The target is the bacterial competence protein ComFB.

Target sequence: MELYNYMEEVVYRYVDEVLKKFDNEVCKCEKCRLDIIALALNNLPPRYTVTEKGKLFTKVKEMESQYGVDIIREITKAIEVVSKKPRHDC

Starting minibinder sequence: NVRAMIIMVEIDQKVHGMNANELIAQAREMADEEGDEEARRLLNRALRIRRNHVRRSTRMLRRLRRLLQ

Computed backbone of the complex, before any changes:
């Protein structure tokens, strides 16, 4: 049993789709992808759980809340920030 | 702009649908294995979540696509 943040799972899935579908100039290497994910997560409420039953309960609550567009908006903002930073070694 | 909004709703519909299908499978497995009434209630909620989100997002996409025509 270990501490789990459901928001990480959610953001990973949304980031891949956003990077695929939006025409943007951001570097898509793994480091930049993780920078985008980290920035988005830091601006979204965490959803920590411990048990498998608690994870299911948290998933139900989050999906009932309809936050998907808000998550996409935070990811889009994170992409803009990362794209404006000095280039790193790719 | 309207094209960006359409893309956002399409992404949300796809990812939410994937997450809902996983949740439904997980809740059904728990309900079947344990006979747990709480898990069965979560399954029913998950089914409603998928149905409601599909209905709402489809309606929103129809409105947004109409604005482009």
């Amino acid at each position: 049993m270990e501490l789990y943040n459901y928001m990480e799972e959610v953001v990973y899935r949304y980031v891949d789709e956003v990077l695929k579908k939006f025409d943007n100039e951001v570097c898509k290497c793994e480091k930049c992808r993780l920078d985008i994910i980290a920035l988005a997560l830091n601006n979204l409420p965490p959803r920590y759980t411990v048990t498998e039953k608690g994870k299911l309960f948290t998933k139900v609550k989050e999906m009932e809340s309809q936050y998907g567009v808000d998550i996409i908006r935070e990811i889009t903002k994170a992409i803009e920030v990362v794209s404006k930073k000095p280039r790193h070694d790719c | 702009n309207v094209r960006a909004m359409i893309i956002m709703v399409e992404i949300d519909q796809k990812v939410h649908g994937m997450n809902a299908n996983e949740l439904i499978a997980q809740a059904r497995e728990m309900a079947d294995e344990e006979g747990d009434e709480e898990a069965r209630r979560l399954l029913n909620r998950a089914l409603r979540i998928r149905r409601n989100h599909v209905r709402r997002s489809t309606r929103m996409l129809r409105r947004l696509r109409r604005l482009l025509q």

All structures and changes in binding described here are computed estimates, and none has been tested experimentally.

What happens when the binder takes D36W and R56S, replacing an aspartate salt-bridged to target K53 and an arginine that grazes target Q66?

Computed binding goes down sharply, and the starting design stays. The variant cannot be placed reliably on the target. Losing the salt bridge may be responsible, but this trial does not separate the two substitutions.

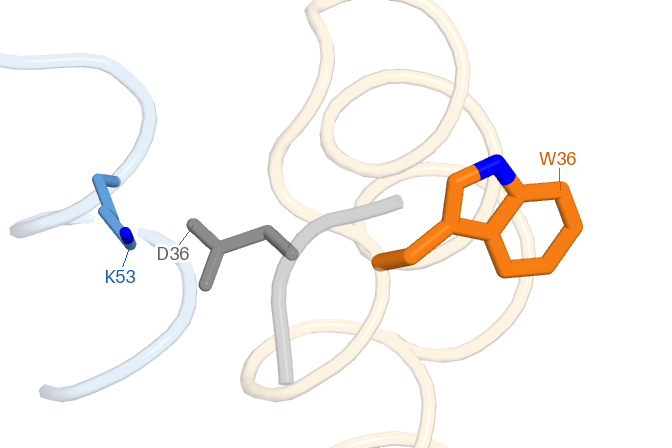
D36W is overlaid on the earlier pose near target K53, with the old side chain gray, the new one orange and target residues blue. Throughout, dashed lines are the polar contacts of just the one model drawn; the text goes by what most predictions agree on, which may be fewer bonds.

How does the binder fare with E22D and E29R, where E22 pairs with target R13 near the like-charged E9, and E29 has no lasting contact?

The variant is superior by the score and becomes the best design so far. D22 keeps the same neighbors, and R29 makes no steady contact. Binder V15 and M18 now rest against target R13, and binder Q26 gains a hydrogen bond to target E52. The first helix may sit more snugly, though neither substitution can be credited alone.

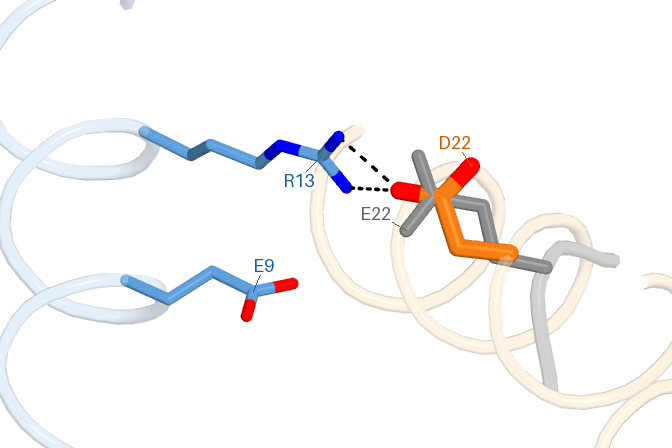
E22D is shown with target E9 and R13.

Does A4G matter, given that binder A4 only brushes target F22?

Computed binding is about unchanged, and alanine stays. Glycine loses that faint contact, which probably contributes little.

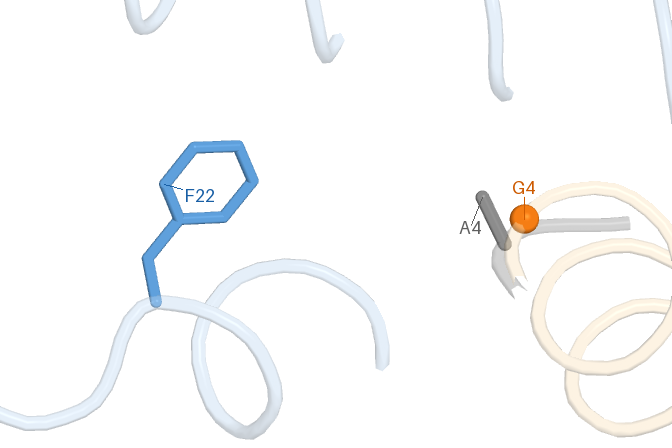
A4G is shown with target F22.

What about N19T, where the binder's asparagine hydrogen-bonds to target R13 and lies against M63?

This trial is inferior by the score and is set aside. Threonine keeps both contacts, but packing is lost between binder M18 and target R13, and between binder I49 and target V60. A side chain that branches next to the backbone may shift how the helix sits.

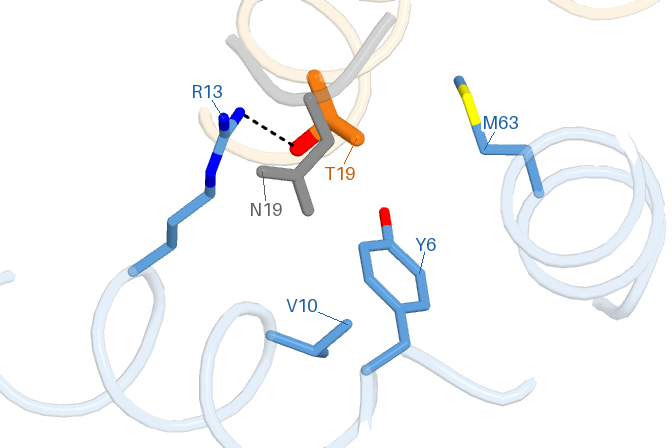
N19T is shown with target Y6, V10, R13 and M63.

What does I11R do to a first-helix position nestled among target E17, V18, K21, F22 and I72?

It sends computed binding far down, so isoleucine stays. No dependable bound arrangement emerges, probably because this largely nonpolar pocket cannot house a long, charged side chain.

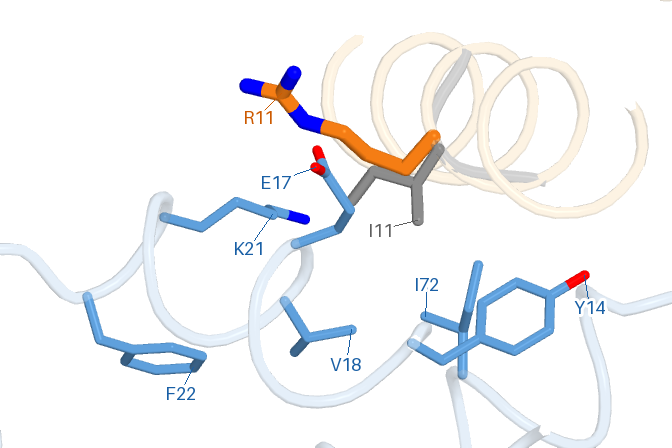
I11R is shown with target Y14, E17, V18, K21, F22 and I72.

Binder Q26 hydrogen-bonds to target E52 and K59 and touches L56, while binder I49 meets target V60, M63 and E64. What follows from Q26Y with I49Q?

Computed binding goes down, and neither is kept. Tyrosine holds on to target E52 and L56 but loses K59, while glutamine touches only E64. The missing hydrogen bond or the reduced nonpolar packing could explain the decline.

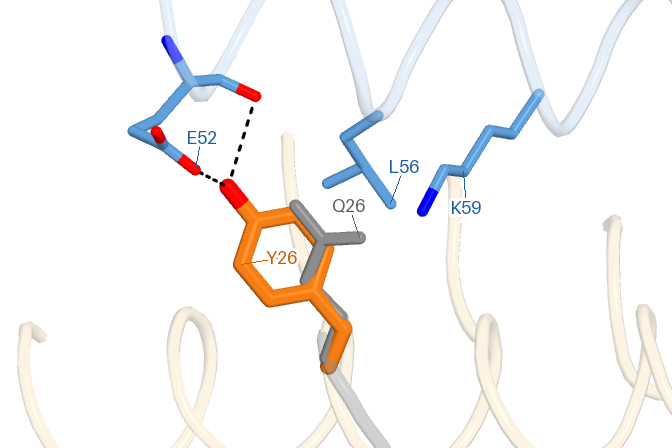
Q26Y is shown with target E52, L56 and K59.

What if L42W enlarges the second-helix leucine that sits against target L56, F57 and V60?

By the score the result is inferior, and leucine remains. Tryptophan reaches the same residues, but binder Q26 loses its hydrogen bonds to target E52 and K59, and binder A27 leaves target L56. The larger ring may push the neighboring helix away.

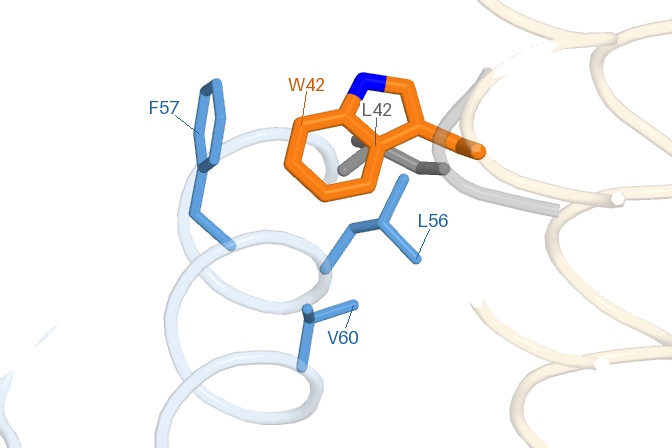
L42W is shown with target L56, F57 and V60.

How does A20E play out, where the binder's alanine just skims target M63?

Computed binding goes down steeply, and the substitution is dropped. Glutamate also just skims M63, so the contacts do not explain the result. A charge may be costly in this nonpolar setting.

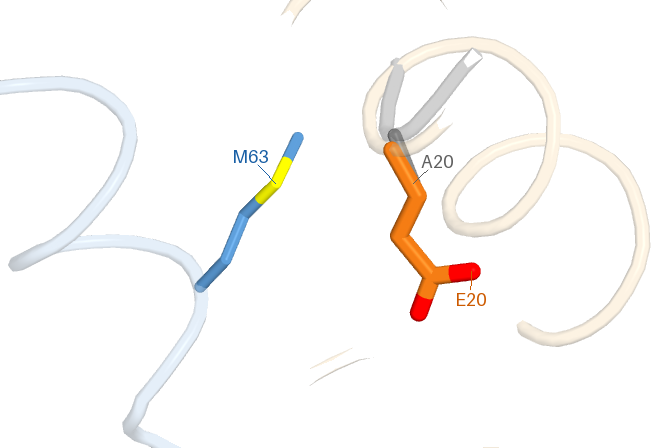
A20E is shown with target M63.

Does H53T have an effect, when binder H53 has no stable contact with the target?

It is inferior by the score, so histidine stays. Threonine makes no stable contact either, yet binder M18 loses its packing with target R13, and binder Q26 its bond to target E52. The effect is presumably indirect.

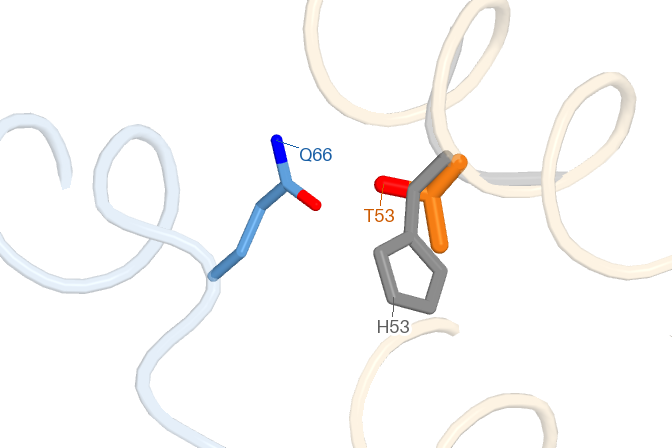
H53T is shown with target Q66.

What comes of A27W with E38D, where binder A27 touches target L56 and binder E38 forms a salt bridge with target K53?

The pair is far inferior by the score and is discarded. Aspartate preserves the salt bridge and tryptophan reaches target L56 and V60, but binder M18 and N19 lose packing with target R13 and M63, respectively. Crowding by the ring is plausible, although the shorter acid may contribute.

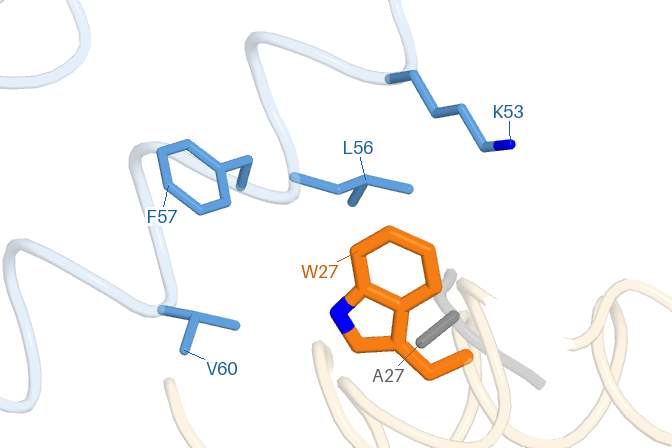
A27W is shown with target K53, L56, F57 and V60.

And M8L with Q26R, where binder M8 lies against target F22 and I72, and binder Q26 bonds to target E52 and K59?

Computed binding goes down a long way, and neither is retained. Leucine keeps methionine's partners, while arginine forms a salt bridge with target E52 and still touches L56, but loses K59. A positive charge near that lysine may be unfavorable, though the leucine cannot be ruled out.

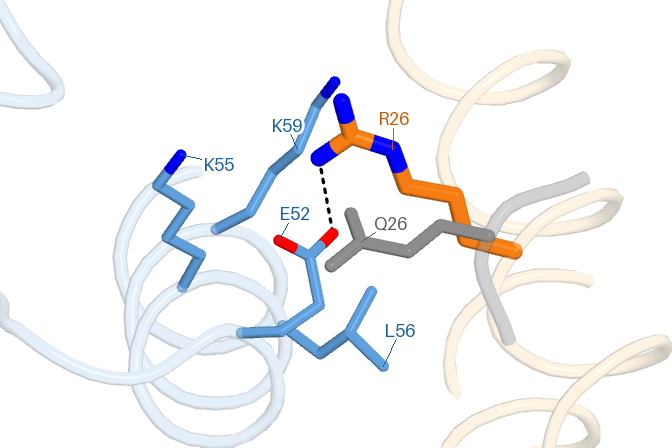
Q26R is shown with target E52, K55, L56 and K59.

What does A27L do on its own, at the binder alanine that rests on target L56?

It is about level by the score, and alanine stays. Leucine only grazes target L56 and V60, while binder L23 loses contact with L56 and binder N19 with target M63. The added bulk seems to rearrange packing without improving it.

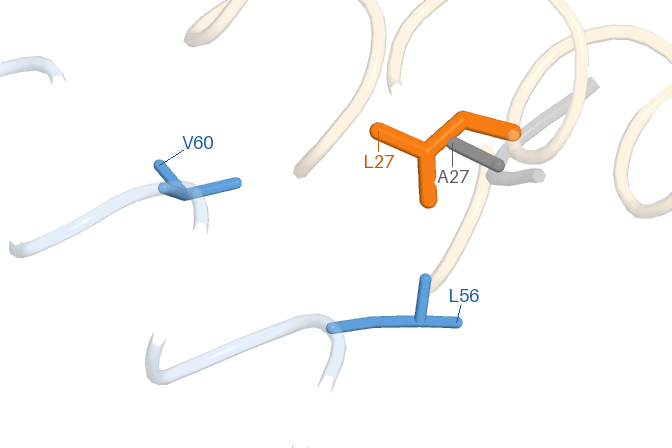
A27L is shown with target L56 and V60.

What if Q26E puts an acid in place of the binder glutamine that engages target E52, L56 and K59?

Computed binding holds roughly steady, and glutamine is retained. Glutamate forms a salt bridge with target K59, which may offset the loss of the other contacts.

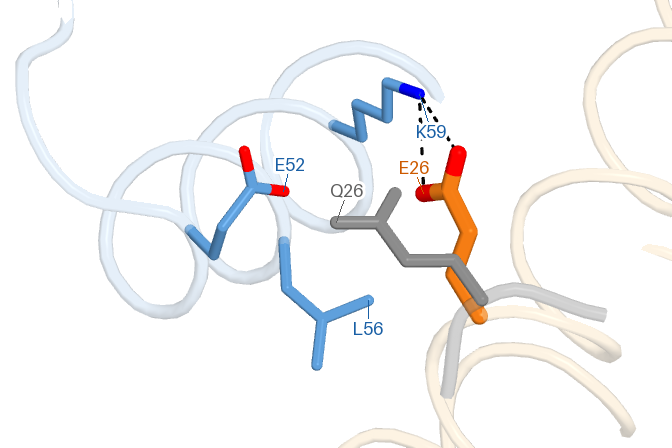
Q26E is shown with target E52, L56 and K59.

How do I7T and M18Q fare, when binder I7 touches target F22, and binder M18 meets target R13 through packing and a backbone hydrogen bond?

The score hardly distinguishes this trial from the best design so far, and neither substitution is adopted. Threonine still touches F22, while glutamine only brushes R13. This suggests that neither position depends strongly on a nonpolar side chain.

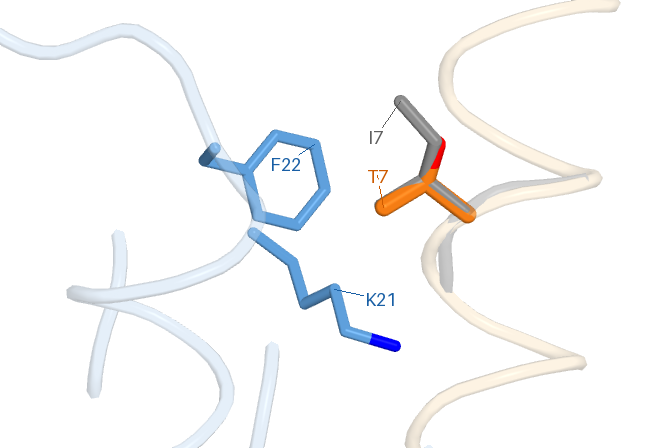
I7T is shown with target K21 and F22.

What happens when L23A trims a first-helix leucine in contact with target L56, K59, V60 and M63?

Computed binding goes up, making this the best design so far. Alanine touches only K59, but binder Q26 gains a hydrogen bond to the backbone of target E52, and binder A46 reaches target M63. Binder N19 and I49 give up contact with target M63 and V60, respectively. The smaller side chain may let both helices settle more comfortably, so a residue with many neighbors is not necessarily helping.

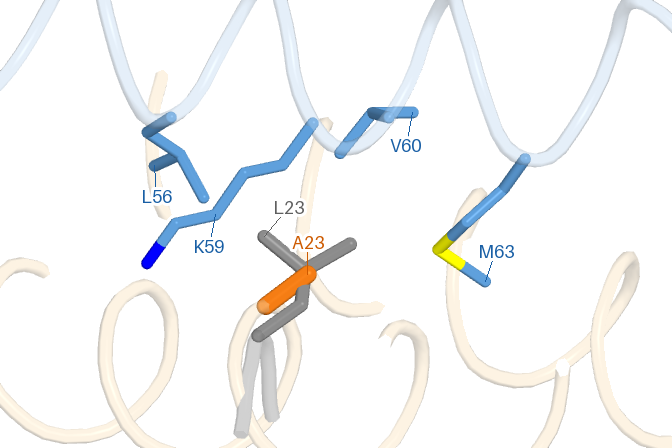
L23A is shown with target L56, K59, V60 and M63.

With A23 in the binder, what do Q26V and A46W do, where the glutamine engages target E52, L56 and K59, and A46 touches target M63?

Together they are far inferior by the score and are left behind. Valine touches target E52 without hydrogen bonds, and tryptophan spreads over target L56, K59, V60 and M63. Binder H16, A23 and L42 each lose an interaction. The ring may wedge the surfaces apart, though the lost glutamine bonds could also matter.

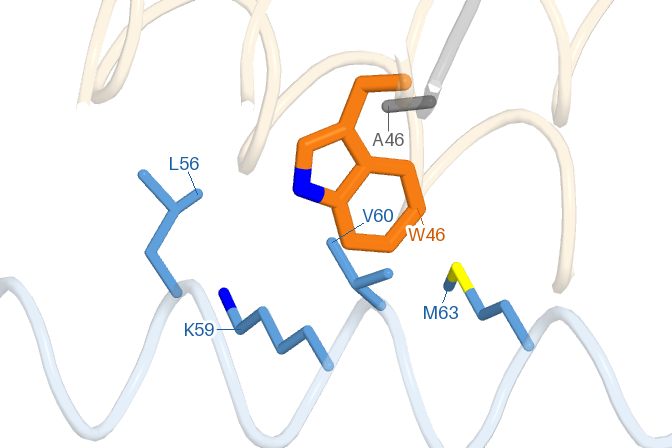
A46W is shown with target L56, K59, V60 and M63.

How does A27L behave now that the binder carries A23, with A27 still against target L56?

This time computed binding goes down, so alanine remains. Leucine touches L56, but binder L42 no longer does. Binder Q26 also loses its bond to the backbone of target E52, and binder I7 leaves target K21. The fit adopted with A23 may leave less room, which would explain why a previously neutral substitution now carries a cost.

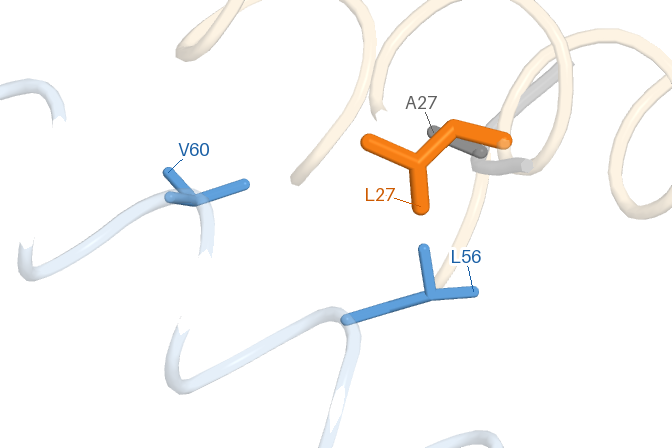
A27L is shown with target L56 and V60.

What about Q26H with I49Y, where binder Q26 engages target E52, L56 and K59, and binder I49 lies against target M63 and E64?

Computed binding stays about the same, and the pair is not carried forward. Histidine hydrogen-bonds to target E52 and K59 and touches K55 and L56. Tyrosine covers target V60, M63 and E64 and hydrogen-bonds to E64. Meanwhile, binder D22 switches its salt bridge from target R13 to K59, and binder R45 loses its bridge to target E64, so gains and losses may cancel.

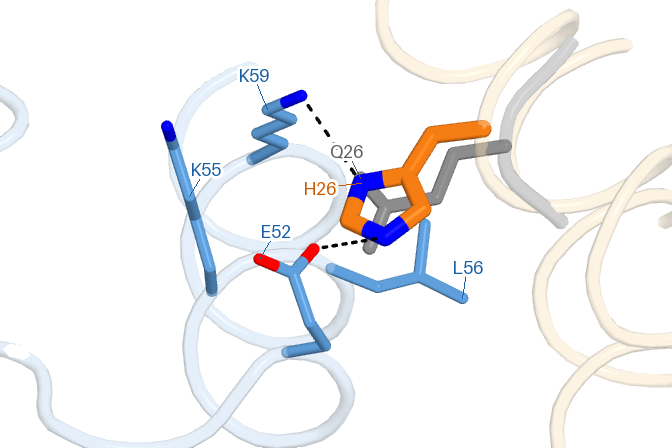
Q26H is shown with target E52, K55, L56 and K59.

Which design ranks highest overall?

The binder carrying E22D, L23A and E29R is far superior to the start by the score, and its interface is predicted with confidence.

Its sequence: NVRAMIIMVEIDQKVHGMNANDAIAQARRMADEEGDEEARRLLNRALRIRRNHVRRSTRMLRRLRRLLQ

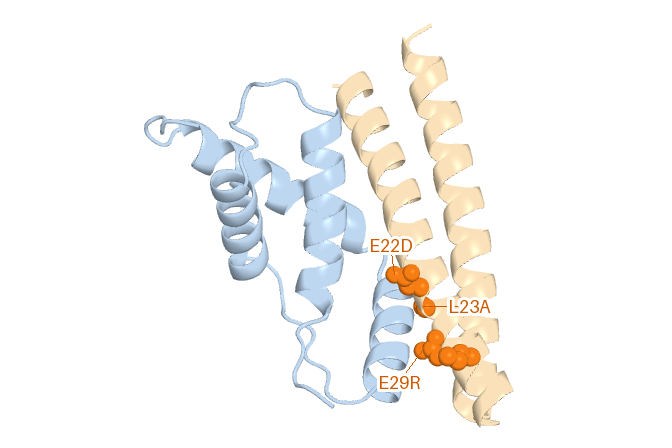
The final complex shows the target in pale blue and the binder in pale orange, with the side chains changed by E22D, L23A and E29R as orange spheres.

What does this target want from a binder?

The predictions favor nonpolar side chains on two patches. Binder M8 and I11 cover the area around target V18 and I72, while binder L42 and I49 cover target L56, F57, V60 and M63. Around these, binder K14, D22 and R45 pair with target E17, R13 and E64, respectively, and binder D36 and E38 both pair with target K53. Binder D12, H16 and N19 add hydrogen bonds. At binder position 26, every variant that maintains computed binding keeps a polar link to target K59.

The predictions also favor alanine at binder positions 20, 23, 27 and 46, where space appears limited. They disfavor arginine at 11, glutamate at 20, threonine at 19 or 53, and tryptophan at 42. Tryptophan at 27, 36 or 46 also looks worth avoiding, although that evidence comes only from paired substitutions.